Q: Which part of its target does this 94-residue minibinder cover? The target is 6-carboxy-5,6,7,8-tetrahydropterin synthase from Escherichia coli O157:H7.

Target sequence: MMSTTLFKDFTFEAAHRLPHVPEGHKCGRLHGHSFMVRLEITGEVDPHTGWIIDFAELKAAFKPTYERLDHHYLNDIPGLENPTSEVLAKWIWDQVKPVVPLLSAVMVKETCTAGCIYRGE

Starting binder: SNYEKRKALKAFKKVVDLLESGDLSKKVKKKIDKNMKTFAIYGGRDYEINLNGQKKLEKLYAKKKGGLSKKDKKFFKQLADDGESIAEDAKEYQ

Co-folded model of the target and the binder:
Amino acid sequence: MMSTTLFKDFTFEAAHRLPHVPEGHKCGRLHGHSFMVRLEITGEVDPHTGWIIDFAELKAAFKPTYERLDHHYLNDIPGLENPTSEVLAKWIWDQVKPVVPLLSAVMVKETCTAGCIYRGE
Amino acid sequence: SNYEKRKALKAFKKVVDLLESGDLSKKVKKKIDKNMKTFAIYGGRDYEINLNGQKKLEKLYAKKKGGLSKKDKKFFKQLADDGESIAEDAKEYQ
Repeated sequence: MMSTTLFKDFTFEAAHRLPHVPEGHKCGRLHGHSFMVRLEITGEVDPHTGWIIDFAELKAAFKPTYERLDHHYLNDIPGLENPTSEVLAKWIWDQVKPVVPLLSAVMVKETCTAGCIYRGE
Repeated sequence: SNYEKRKALKAFKKVVDLLESGDLSKKVKKKIDKNMKTFAIYGGRDYEINLNGQKKLEKLYAKKKGGLSKKDKKFFKQLADDGESIAEDAKEYQ
């Protein structure tokens, strides 16, 4: 059985703070980022179409979640009261996995050099 | 973009205007906080805007802190710290 992984990247603008870090920690301050989200889809390539999933369908499936995140203060979103990269990645997984069953990973990056990958569990 | 810059500057002007009014009631603090979030969301990629915001907040805090209650001083200090953090975030996009 041959398994292929596709990905699609999305960028959203948001502000957040981490409320449970030690007193005085810089992460407890207000931050604004261009967040990057990568959705990874793993499955068998359809022998007729030649793809695993239509990227337009993937984008449409993510759109409601994207719109809740983009240009918002993340801490006001239910489930994101403590919006670390790890919590955000899992939260996005929980929103998207039911409508994209082949979702295999969510990656969140706040900067170009560091991020979190959540693979479900 | 020009839209994001205008939105950020408008939100920050509201923060400054409210701080300069001298009214730090709970309702006014909520308005300040909302506009700080808007500023962070829309200005977070423009270092010049965010650095100017940081400097303005620090200057206002230094000017006004002597006349503030302990609770209001803590609130204003947090705004200045947030301004510093937002400017640091924006530096990453230079």

A: It covers a patch of strands and loops rich in histidine. The binder's fourth helix lies along target R29 to S34, with acidic side chains meeting target R17, K26 and R29. Its second helix rests on target A15, L30 and H71 to Y73. Structures and outcomes alike are computed, not measured, with each effect judged by comparing predicted interfaces.

Q: What happens in the first step, E4D+K37E+S85T?

A: The modelled interaction gets much weaker. Binder D4 keeps the hydrogen bond to target H71, but E37 brings a negative charge near target D76. Binder T85 lacks the serine's hydrogen bonds to target L30 and H31, and binder D89 loses its own to H31 and G32. This step alone cannot apportion the blame.

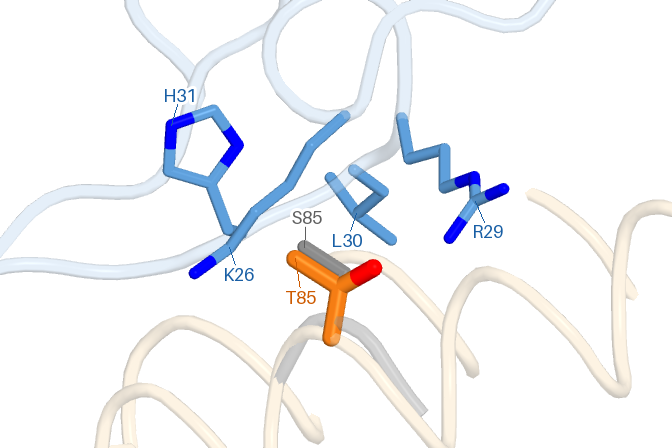
S85T beside target K26, R29, L30 and H31, with the old side chain gray, the new one orange and target residues blue. These views use one predicted model apiece and draw its polar contacts as dashes; some don't hold up in repeat predictions, and the text doesn't count them.

Q: And E4Y+M36Y+K37Y?

A: This is also predicted to be far weaker than the start. Binder Y36 and Y37 both lean on target L30, while binder A40 loses its contact there, so the large rings may crowd the second helix. Binder Y4 touches target H71 without the former hydrogen bond.

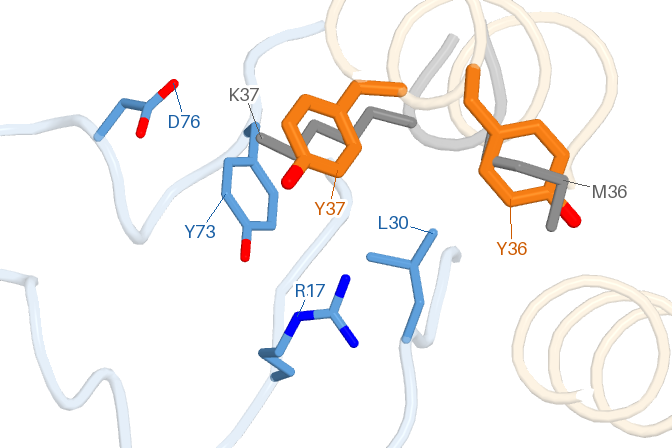
K37Y and M36Y with target R17, L30, Y73 and D76.

Q: How does D33Y+R45K+D82W fare?

A: It greatly weakens the modelled interaction. Binder D82 has a salt bridge to target R17 and a hydrogen bond to the L30 backbone, and tryptophan replaces both with mere packing. That is a plausible cause, though not an isolated one. Binder K45 still pairs with target E13, and Y33 makes no lasting contact.

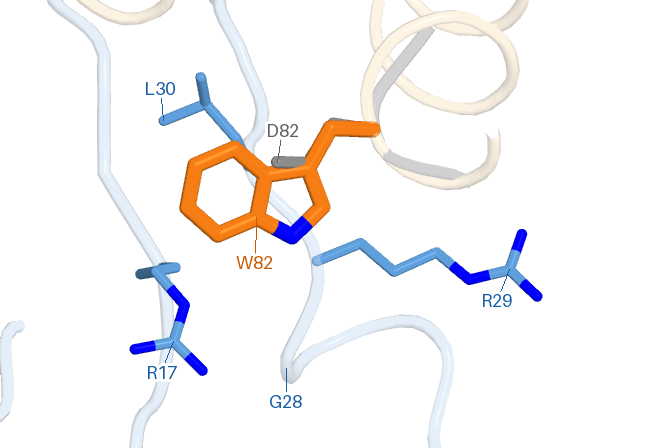
D82W among target R17, G28, R29 and L30.

Q: What does K37E do by itself?

A: The computed interaction falls far below that of the start. Glutamate lies against target Y73 as lysine does, but repulsion from target D76 probably makes it a poor fit. Binder R45 and E84 also lose their salt bridges to target E13 and R29, and new bridges elsewhere do not compensate.

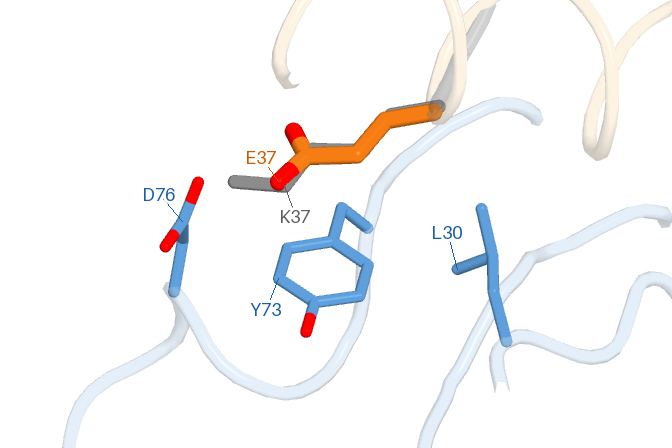
K37E near target L30, Y73 and D76.

Q: What about S85T+I86L+E92Q, all in the fourth helix?

A: The modelled interaction gets stronger, and this becomes the current lead. Binder L86 reaches target H31 as well as L30, and Q92 touches target T111, where glutamate has no steady partner. Binder T85 gives up the hydrogen bond to target H31 but keeps the one to the L30 backbone. Broader packing may explain the gain, though no single substitution can take the credit.

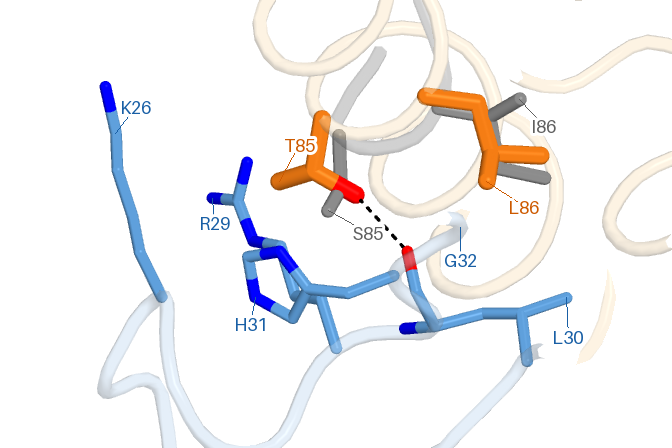
S85T and I86L against target K26, R29, L30, H31 and G32.

Q: What does K37E do in this new background?

A: Again the predicted interaction is much weaker. Binder E37 stays on target Y73 and close to D76, while binder E84 and E88 lose their salt bridges to target R29 and K26. The same result in both backgrounds supports the idea that an acid is unwelcome here.

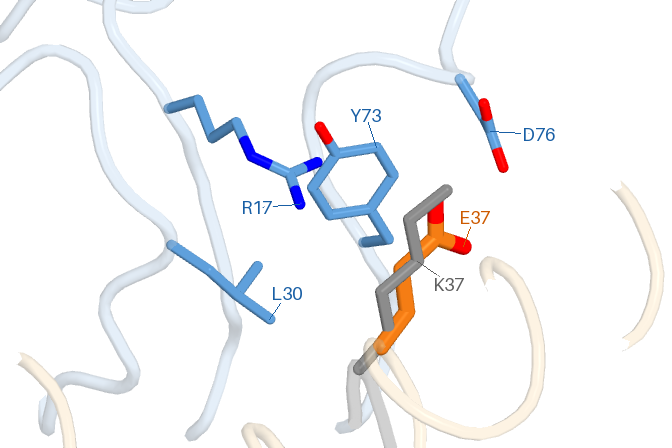
K37E with target R17, L30, Y73 and D76.

Q: And K37V?

A: The modelled interaction strengthens slightly, so valine joins the current lead. It keeps the contact with target Y73 and adds L30, and binder D33 gains a salt bridge to target R17. A compact nonpolar side chain seems to suit the space between the leucine and the aromatic ring.

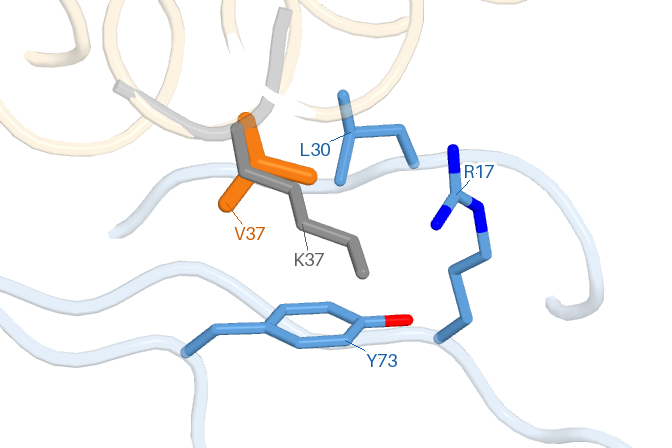
K37V beside target R17, L30 and Y73.

Q: What comes of Y42L+Y47L+Y93H?

A: A large loss of predicted strength. Binder L42 only grazes target H71, which the tyrosine rests against, and H93 loses both the packing and the backbone hydrogen bond at target S34. Binder R45 also lets go of target E13. Position 47 has no steady contact either way, so the other two tyrosines are the likelier losses, perhaps for their reach.

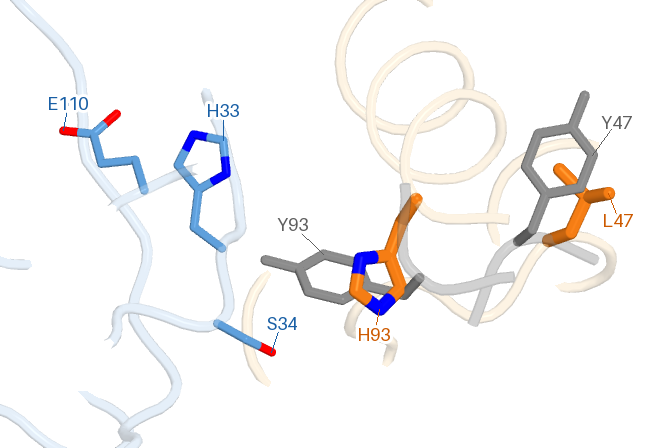
Y93H and Y47L, shown with target H33, S34 and E110.

Q: How about Q92A?

A: The modelled interaction is essentially unchanged, and the current lead keeps Q92. Alanine drops the contact with target T111, which suggests that this contact contributes little.

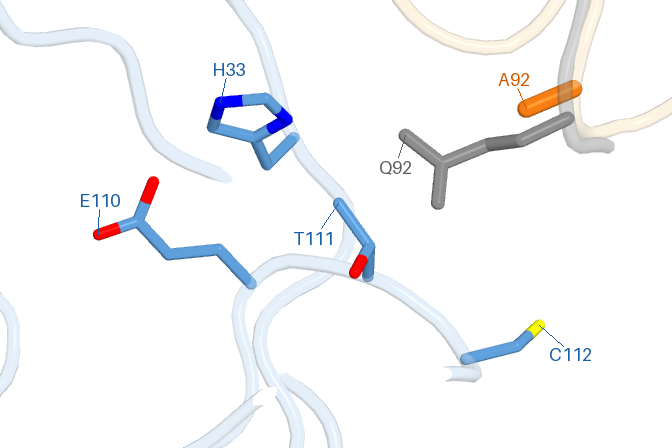
Q92A near target H33, E110, T111 and C112.

Q: What is the effect of K7E+D46H+K77Q?

A: The computed interaction gets weaker. None of these positions holds a steady target contact before or after, so the effect may be indirect. Binder K74 and D82 lose salt bridges to target E23 and R17, and binder E4 comes near the like charge of target E13.

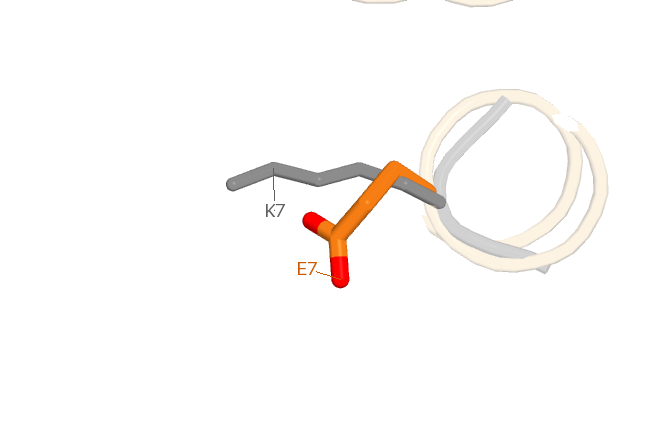
K7E, with no target residue close enough to draw.

Q: And A62K, in the third helix?

A: It weakens the modelled interaction. Neither alanine nor lysine engages the target. Binder K74 loses its salt bridge to target E23, but other contacts form, and the interface offers no clear explanation.

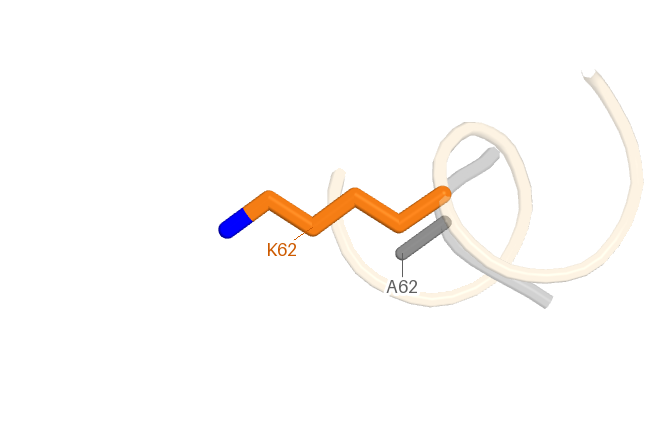
A62K, with no target residue within drawing range.

Q: Where does A80L+D82E+L86M lead?

A: To a far weaker prediction, in which the binder has no reliable placement, so its new contacts cannot be read. In the current lead, binder D82 holds target R17 and L30, L86 sits on L30 and H31, and A80 has no steady contact. Longer side chains at 82 and 86 might spoil that fit, but this is conjecture.

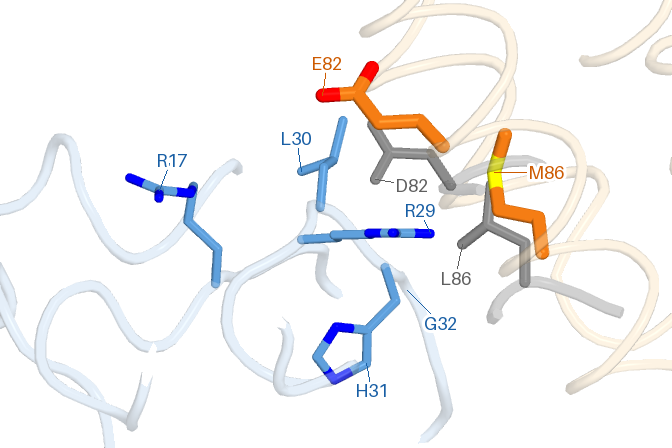
D82E and L86M with target R17, R29, L30, H31 and G32.

Q: What happens with R6K+V37H+G44V?

A: The modelled interaction gets slightly stronger, and all three substitutions pass into the current lead. In the loop after the second helix, binder G44 only brushes target G32, whereas valine nestles against E13, G32, H33 and S34. Binder H37 keeps the contacts with target L30 and Y73, and position 6 stays out of the interface. Filling the space at 44 may help, though it is not tested alone, and binder D33 loses its bridge to target R17.

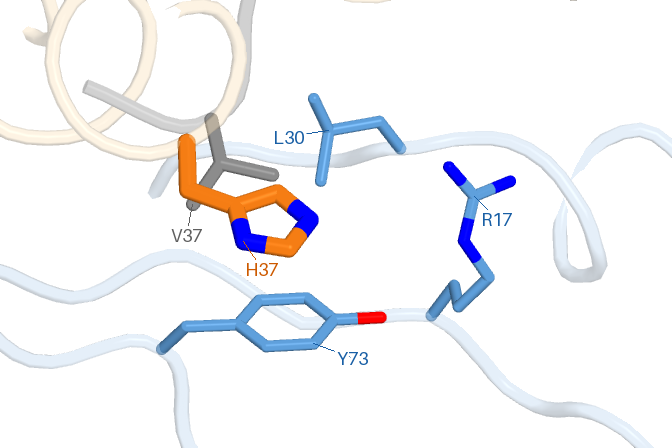
V37H beside target R17, L30 and Y73.

Q: What does D89Y do?

A: Predicted strength drops. Binder D89 hydrogen-bonds to target H31 and the G32 backbone, while tyrosine simply lies against H31 and H33. Binder V44 also loses touch with target E13 and S34. This site appears to prefer a short hydrogen-bond acceptor to a bulky ring.

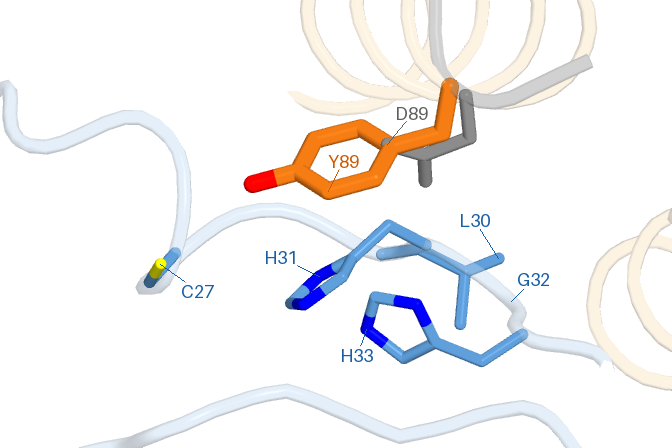
D89Y among target C27, L30, H31, G32 and H33.

Q: Which design ranks best overall?

A: The one carrying R6K+K37H+G44V+S85T+I86L+E92Q relative to the start. Its modelled interaction is far stronger than the starting binder's, and its interface is predicted with confidence.

Final binder: SNYEKKKALKAFKKVVDLLESGDLSKKVKKKIDKNMHTFAIYGVRDYEINLNGQKKLEKLYAKKKGGLSKKDKKFFKQLADDGETLAEDAKQYQ

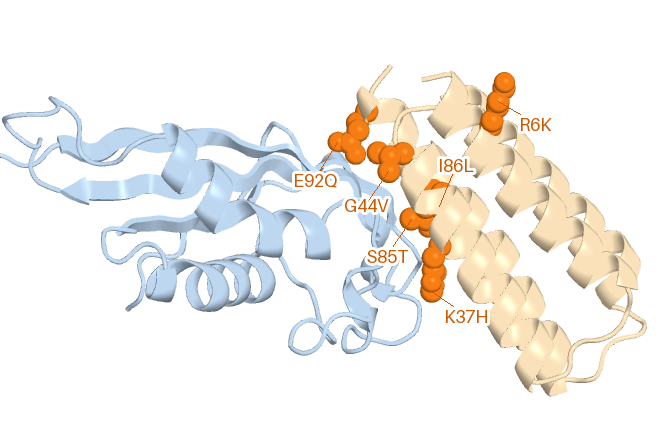
The whole final complex, with the target pale blue, the binder pale orange and side chains that differ from the start as orange spheres.

Q: So what does this target want from a binder?

A: The predictions favor an acidic fourth helix, with binder D82, E84 and E88 facing target R17, R29 and K26, and D89 hydrogen-bonding to target H31 and G32. Between them, binder T85 and L86 supply moderately sized side chains for target R29 to H31, while Y93 reaches target S34. Binder position 92 takes glutamine or alanine about equally well.

On the second helix, they favor valine or histidine at 37 against target L30 and Y73, with binder A40, I41 and Y42 providing nonpolar and aromatic packing around target L30, A15 and H71. In the following loop, binder V44 covers the target's strands and R45 pairs with target E13.

The clearest things to avoid are an acid at binder 37, near target D76, and tyrosine in place of D89. Replacing binder D82, shortening Y42 and Y93, or putting tyrosines at 36 and 37 also looks unfavorable in the predictions, though that evidence comes only from combined substitutions.